# A nanobody against the bacterial UPF0237 protein A2008_03890

Target sequence: MDGQDRVVVCVIGVNRVGIVSKVSTVVSELNASILDISQTLIGDLFSMIMIIDVAKSNLEFKFLREKLETAGNEMGVKAIVLHENTFRYMHRV

Starting nanobody: DVQLVESGGGLVQPGGSLRLSCAASGDTSSINRMGWYRQAPGKQRELVATIFRKGVTVYADSVKGRFTISRDNAKNTVYLQMNSLRPEDTAVYYCNAYAISESRGGANYWGQGTLVTVSS

Here is the predicted structure of the unmutated complex.
Amino acid sequence: MDGQDRVVVCVIGVNRVGIVSKVSTVVSELNASILDISQTLIGDLFSMIMIIDVAKSNLEFKFLREKLETAGNEMGVKAIVLHENTFRYMHRV
Amino acid sequence: DVQLVESGGGLVQPGGSLRLSCAASGDTSSINRMGWYRQAPGKQRELVATIFRKGVTVYADSVKGRFTISRDNAKNTVYLQMNSLRPEDTAVYYCNAYAISESRGGANYWGQGTLVTVSS
């Protein structure tokens, strides 16, 4: 995994305290860096897109995805994790 | 550079337990994570378990609930407790460290391997 690799984390669900903190903590624990965050709250619905750099994690994507998905589940929200190549070529979702 | 020395492999019956150890030396402050990979004959080397500097652990699905990785920070040593061993766990187990330094960037380091054989 040379150079910069990007992963997109999309989080959607009923808003509750600690969603951003939980996801950001898992990102830090996996030695990844947050490049950008955009989030929206409409009523009690929370939506967030986070772009992270995973080059220093040196971990296969499937394991990164599982950890981030679990973080979402623990907060009662859905985390959808996409590799940048999937998003760039638009053939995964 | 980082040097890794494994120990603890051997022959065990199915259902048994083994504990692997891996001691790191050299530039240990640069280590980002340490863990274990394994390679069975005719197969590719695969991740078994790894632990990051901040303590988060990652396991392969095939070992979840049976293997536990842990770390002794004072000794720069990681351990793999392997319980409920199965014949399909037979492989050479390699200690791995991923280290990041300003001068060299990221690099993987490997131990010499220790054989684990699970058979009746």

The site combines helical target residues, including Ser28 to Leu30, Lys56, Ser57, Phe63 and Lys67, with loop residues Asn31, Asn58 and Leu59. The nanobody's CDR2 lies across Glu29, Leu30 and Leu59, while CDR1 and CDR3 converge on Asn58. Framework Leu47 rests against target Phe63. Numbering runs sequentially along each chain, without an antibody scheme.

All structures and effects here come from computational prediction, not measurement. Each variant is compared with its parent sequence, the best design up to that point.

## F52Y

Next to the parent sequence, the F52Y variant is predicted to bind far worse. Binder Phe52, in CDR2, packs against target Leu30, Asn31 and Leu59. The variant cannot be placed reliably, perhaps because this largely nonpolar patch has no room or partner for an added hydroxyl.

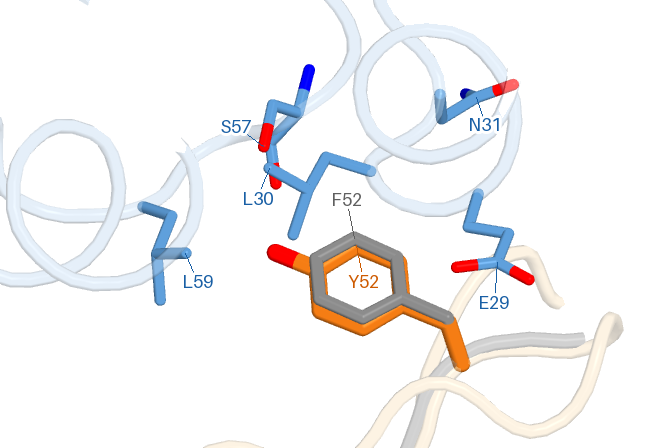
F52Y overlaid on the parent pose near target Leu30, Asn31 and Leu59, with the old side chain gray, the new one orange and target residues blue. The close-ups each come from a single predicted structure, whose polar contacts are dashed; a bond that most other predictions lack is treated as absent in the text.

## R33L/F52Y

If R33L/F52Y were made, binding would probably be badly compromised. Binder Arg33, in CDR1, hydrogen-bonds to target Asn58 and to the backbone of Ser57 and Asn58, which a leucine side chain cannot do. No convincing pose emerges, but F52Y alone already has that effect, so the cost of R33L is unknown.

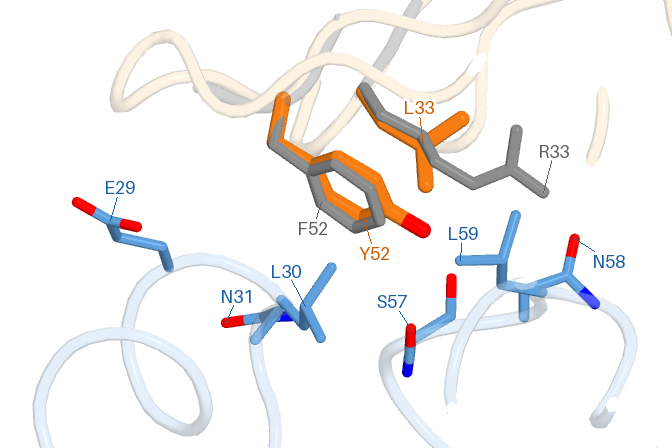
R33L/F52Y overlaid on the parent pose near target Leu30, Ser57, Asn58 and Leu59.

## R33K

Following R33K, the nanobody is expected to bind more tightly. Lysine keeps the packing on target Asn58 and the hydrogen bonds to its side chain and backbone. The bond to target Ser57 goes, as does one from binder Asn108 to Asn58. The smaller amine may fit better, though the contacts do not explain the gain. R33K is carried forward.

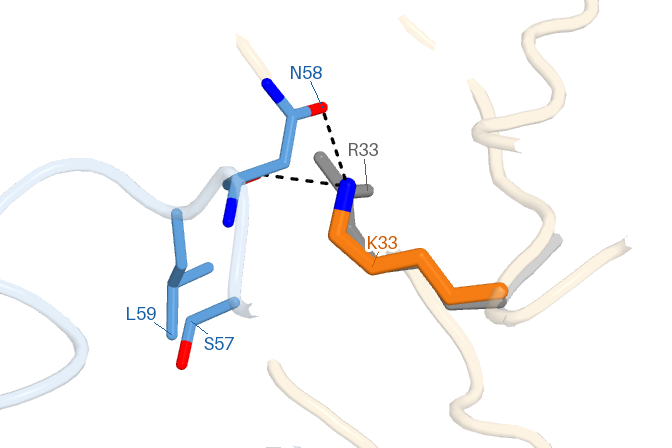
R33K beside target Ser57, Asn58 and Leu59.

## V56K

The V56K variant is predicted to bind much more weakly than its parent. Binder Val56, in CDR2, packs against target Glu29 and Lys67. Lysine might have paired with the glutamate, but it also brings a positive charge near Lys67, and the model finds no dependable arrangement.

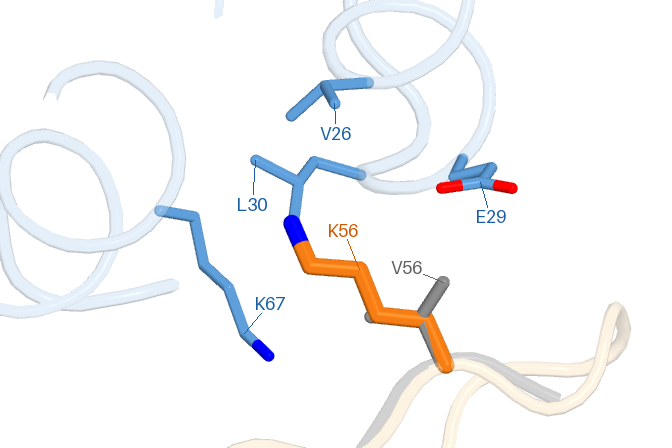
V56K overlaid on the parent pose near target Glu29, Leu30 and Lys67.

## T50I/Y98E

With T50I/Y98E, binding would probably suffer severely. Binder Thr50, in CDR2, only grazes target Leu59, whereas Tyr98, in CDR3, lies against target Lys56 and Asn58. The pose becomes uncertain. Crowding by isoleucine or loss of the ring could each be responsible.

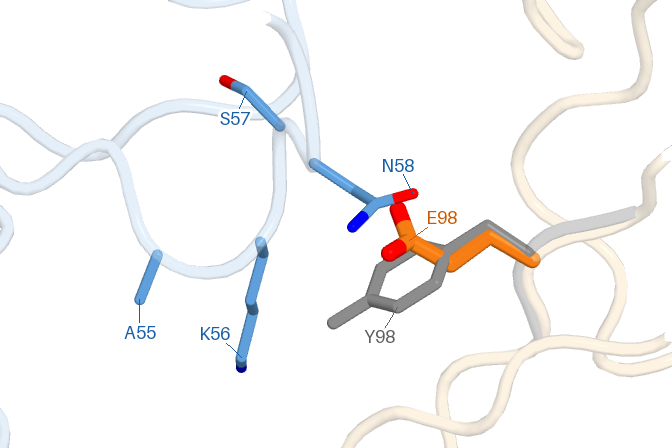
Y98E overlaid on the parent pose near target Lys56 and Asn58.

## N32Y/K54E

After N32Y/K54E, the expected binding is far weaker. Binder Asn32, in CDR1, contacts target Asn31, and Lys54, in CDR2, hydrogen-bonds to target Ser28. One replacement adds bulk, while the other removes a donor and puts an acid near target Glu29. Either might explain the lack of a reliable pose.

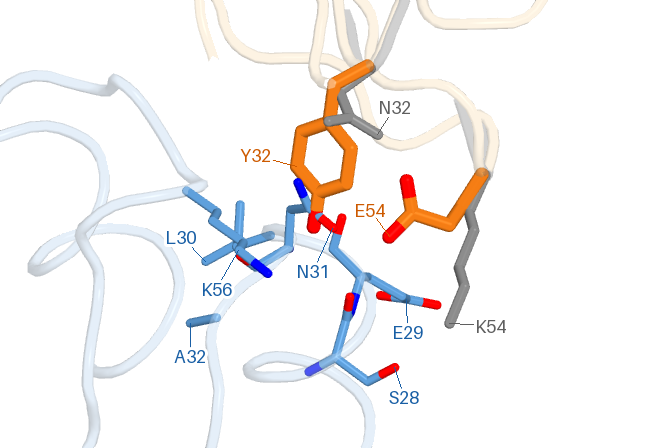
N32Y/K54E overlaid on the parent pose near target Ser28, Glu29 and Asn31.

## V56E/Y98Q

Against the parent sequence, V56E/Y98Q is computed to bind far worse. Glutamate replaces the binder's nonpolar contact with target Glu29 and Lys67, risking repulsion from the former, and glutamine removes the ring on target Lys56 and Asn58. The complex is poorly defined, and the two effects cannot be separated.

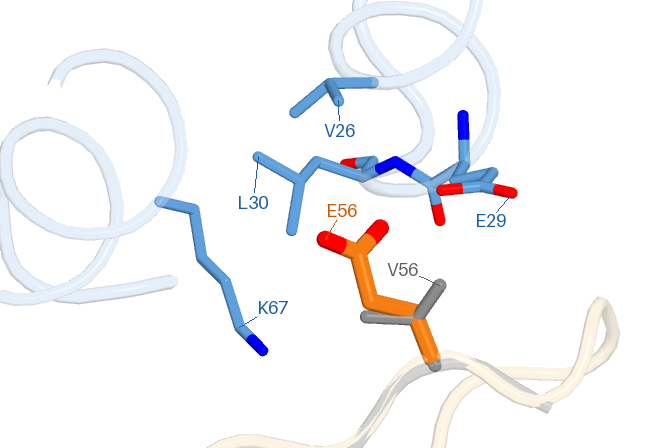
V56E overlaid on the parent pose near target Glu29, Leu30 and Lys67.

## Y98K

Making Y98K would probably weaken binding sharply. This isolates binder position 98, and again no credible pose results. Losing the flat ring against target Lys56 and Asn58 may be costly, as may placing a positive charge beside that lysine.

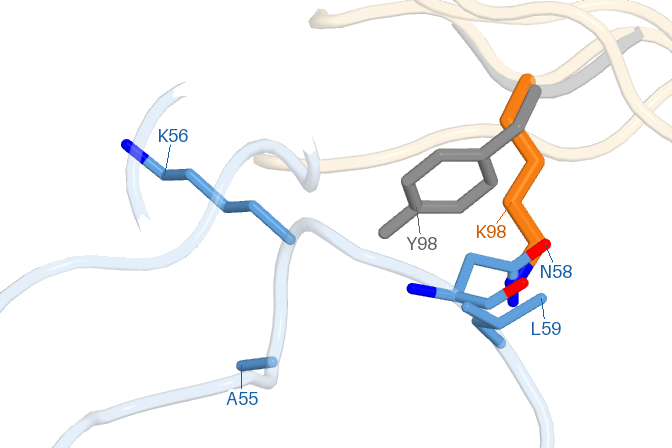
Y98K overlaid on the parent pose near target Lys56 and Asn58.

## V56L

Following V56L, tighter binding is predicted. Binder Leu56 retains valine's contacts with target Glu29 and Lys67 and also reaches Leu30. The extra carbon probably fills out a nonpolar patch formed by that leucine and the aliphatic stems of the charged residues. V56L joins R33K in the parent sequence.

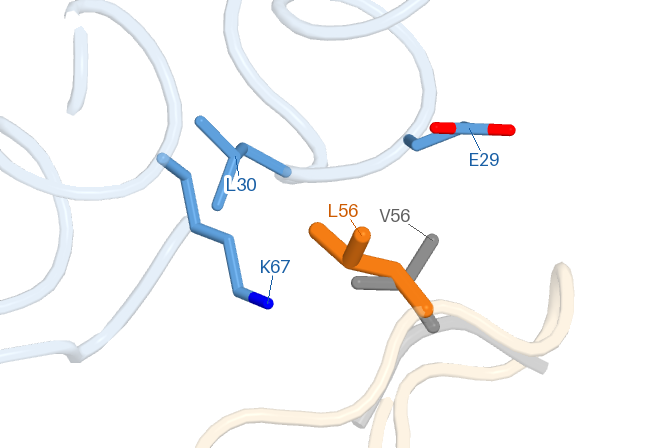
V56L beside target Glu29, Leu30 and Lys67.

## T57R

The T57R variant is predicted to bind about as well as its parent. Binder residue 57, in CDR2, hydrogen-bonds to target Lys67 through its backbone, which arginine does just as threonine did. The side chain seems to matter little, and the replacement is not kept.

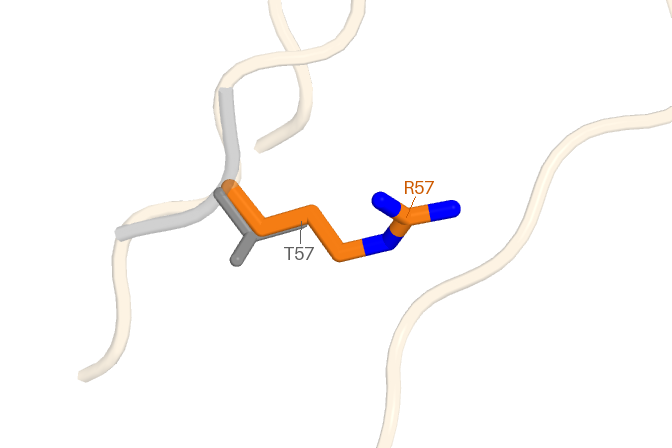
T57R, with no target residue close enough to be drawn.

## V58D

If V58D were made, binding would probably be greatly impaired. Binder Val58, in CDR2, packs on target Leu59 and Phe63. Burying a carboxylate against these hydrophobic residues should be expensive, which may be why the model cannot settle on a pose.

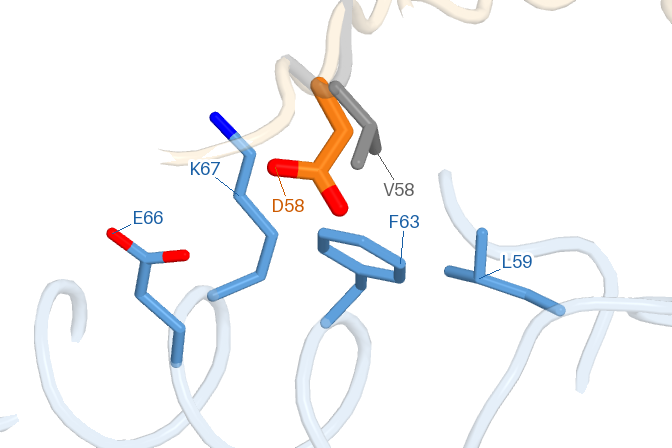
V58D overlaid on the parent pose near target Leu59, Phe63 and Glu66.

## Y59H

After Y59H, the nanobody is expected to bind about as tightly as before. Binder Tyr59 only brushes target Phe63, and histidine does the same, so this CDR2 position looks peripheral. The parent keeps its tyrosine.

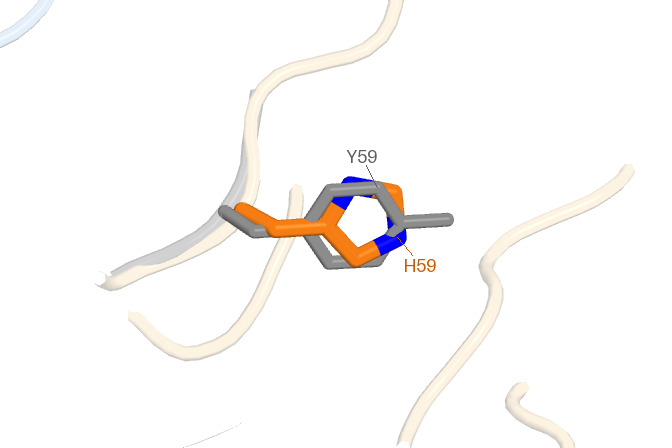
Y59H, with no target residue near enough to appear.

## L56Y

Next to the parent sequence, L56Y is predicted to bind far worse. Binder Leu56 fits against target Glu29, Leu30 and Lys67, but the tyrosine variant has no trustworthy pose. The space that accepts leucine is probably too confined for a rigid, hydroxyl-bearing ring.

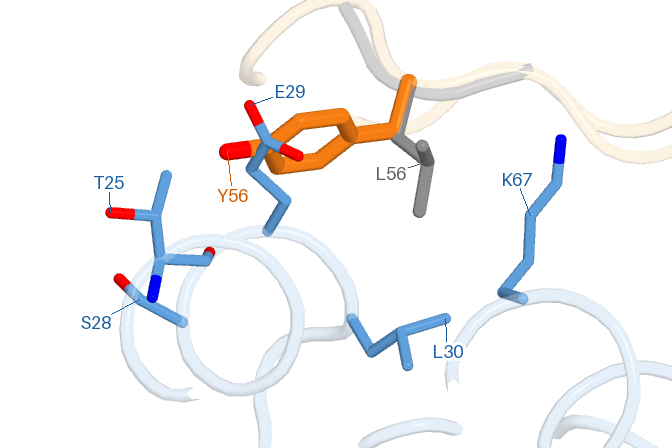
L56Y overlaid on the parent pose near target Glu29, Leu30 and Lys67.

## V58Y

With V58Y, binding would probably deteriorate greatly. Tyrosine offers plenty of surface for target Leu59 and Phe63, yet its placement is unreliable. Taken with V58D, this suggests that binder position 58 needs to be small as well as nonpolar.

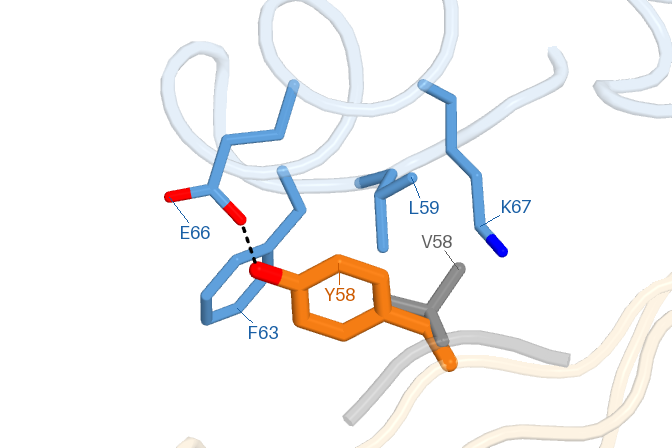
V58Y beside target Leu59, Phe63, Glu66 and Lys67.

## T57R/Y98H

Following T57R/Y98H, predicted binding is essentially unchanged. Binder Arg57 keeps the backbone bond to target Lys67. His98 still packs on target Asn58 but loses Lys56, whose backbone gains a hydrogen bond from binder Asn32. Since T57R is neutral alone, histidine appears to be an adequate substitute for the tyrosine ring. Neither replacement is adopted here.

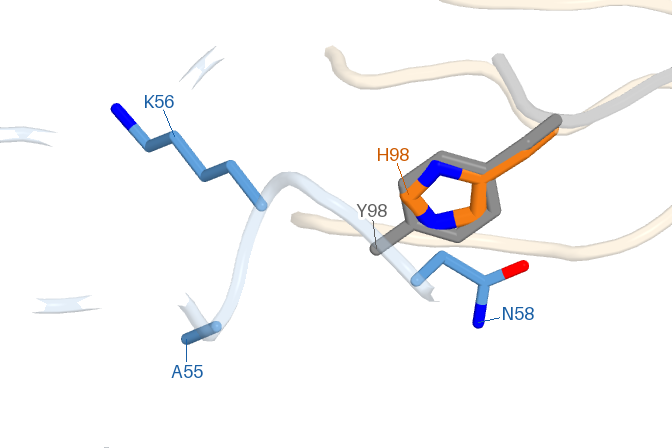
Y98H beside target Ala55, Lys56 and Asn58.

## F52R/K54S

The F52R/K54S variant is computed to bind much more weakly than its parent. Arginine puts a charge where binder Phe52 packs on target Leu30, Asn31, Ser57 and Leu59, and serine may be too short to keep Lys54's bond to target Ser28. The pose is unresolved, and either replacement could be the cause.

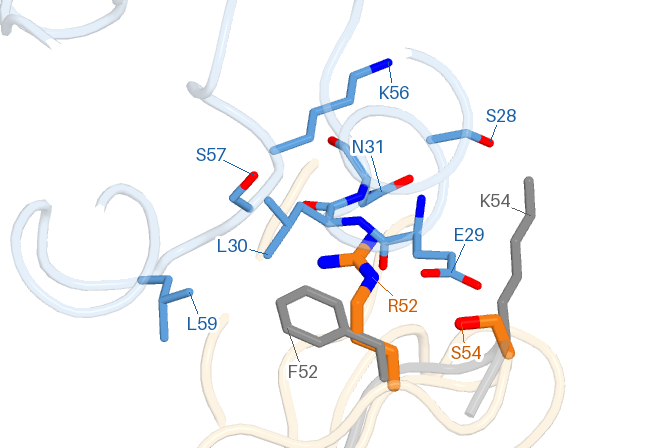
F52R/K54S overlaid on the parent pose near target Ser28, Leu30, Asn31 and Leu59.

## L56T/N108L

If L56T/N108L were made, binding would probably fall steeply. Threonine is shorter and more polar than the binder leucine that reaches target Leu30, while Asn108, in CDR3, makes only marginal contact with target Asn58. No firm pose is found. Position 56 is the likelier cause, but neither replacement is tested alone.

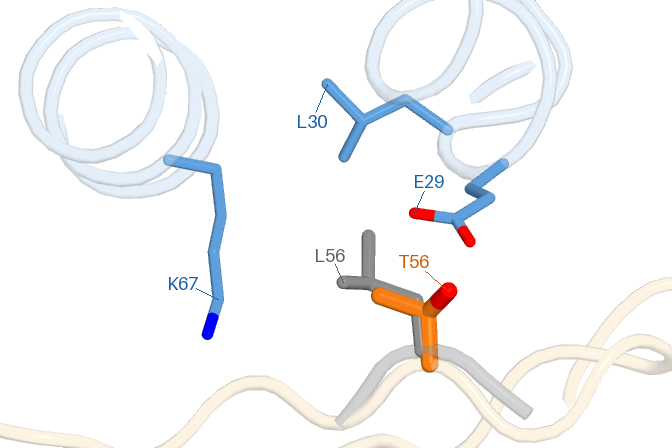
L56T overlaid on the parent pose near target Glu29, Leu30 and Lys67.

## L56Y/Y98F

After L56Y/Y98F, far weaker binding is expected. Phenylalanine preserves a binder ring for target Lys56 and Asn58, but the complex cannot be modelled with confidence. L56Y does this by itself, so all we learn about Y98F is that it does not rescue the variant.

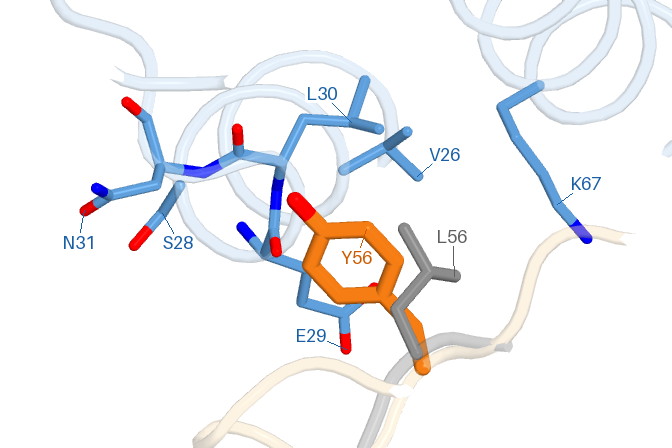
L56Y overlaid on the parent pose near target Glu29, Leu30 and Lys67.

## Y98H/I100S

Compared with the parent sequence, Y98H/I100S is predicted to bind better. Binder His98 packs on target Lys56 and Asn58, while Ser100, in CDR3, gives up isoleucine's contact with Lys56 and makes no lasting one of its own. Elsewhere, binder Arg104 gains a salt bridge to target Asp53, binder Lys54 now packs on target Glu29, and binder Asn32 loses a hydrogen bond to target Asn31.

The smaller side chains may let CDR3 settle differently. Y98H looked neutral alongside T57R, which hints at a role for I100S, but only the pair can be credited. Both are kept.

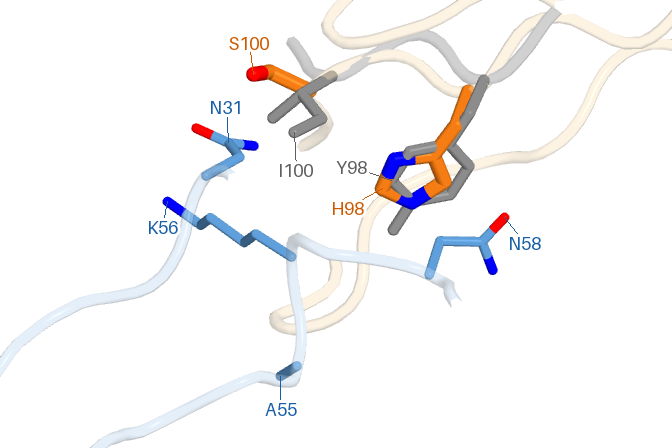
Y98H/I100S beside target Asn31, Lys56 and Asn58.

## The resulting design

The best design overall carries R33K/V56L/Y98H/I100S. Its modelled interface is confident, and it is predicted to bind far better than the starting nanobody.

Final sequence: DVQLVESGGGLVQPGGSLRLSCAASGDTSSINKMGWYRQAPGKQRELVATIFRKGLTVYADSVKGRFTISRDNAKNTVYLQMNSLRPEDTAVYYCNAHASSESRGGANYWGQGTLVTVSS

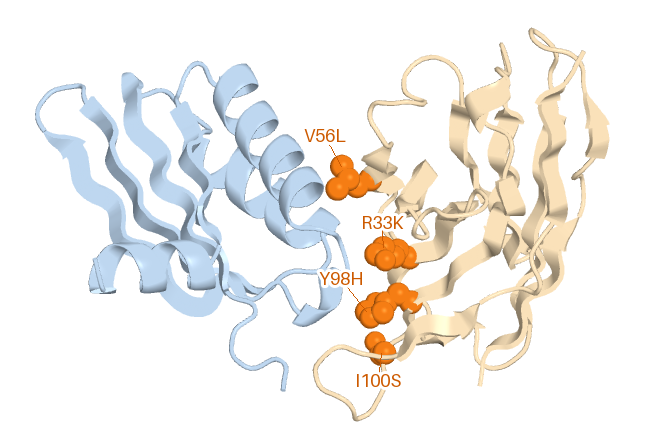
The whole final complex, with the target pale blue, the binder pale orange and side chains that differ from the start as orange spheres.

## What this target wants from a binder

The predictions favor a closely fitted, nonpolar CDR2 face: phenylalanine at binder position 52 against target Leu30 and Leu59, leucine at 56 against Glu29, Leu30 and Lys67, and valine at 58 against Leu59 and Phe63. They argue against tyrosine at any of these positions, lysine at 56 and aspartate at 58.

Around target Asn58, they favor lysine over arginine as the donor at binder position 33, and a ring at 98, where histidine or tyrosine serves and lysine does not. His98 paired with Ser100 is preferred, and comes with a salt bridge from binder Arg104 to target Asp53. Binder Lys54, which bonds to target Ser28, is prudent to keep, though it was never replaced alone. Binder positions 57 and 59 look more forgiving, since the first contacts the target through its backbone and the second scarcely reaches it.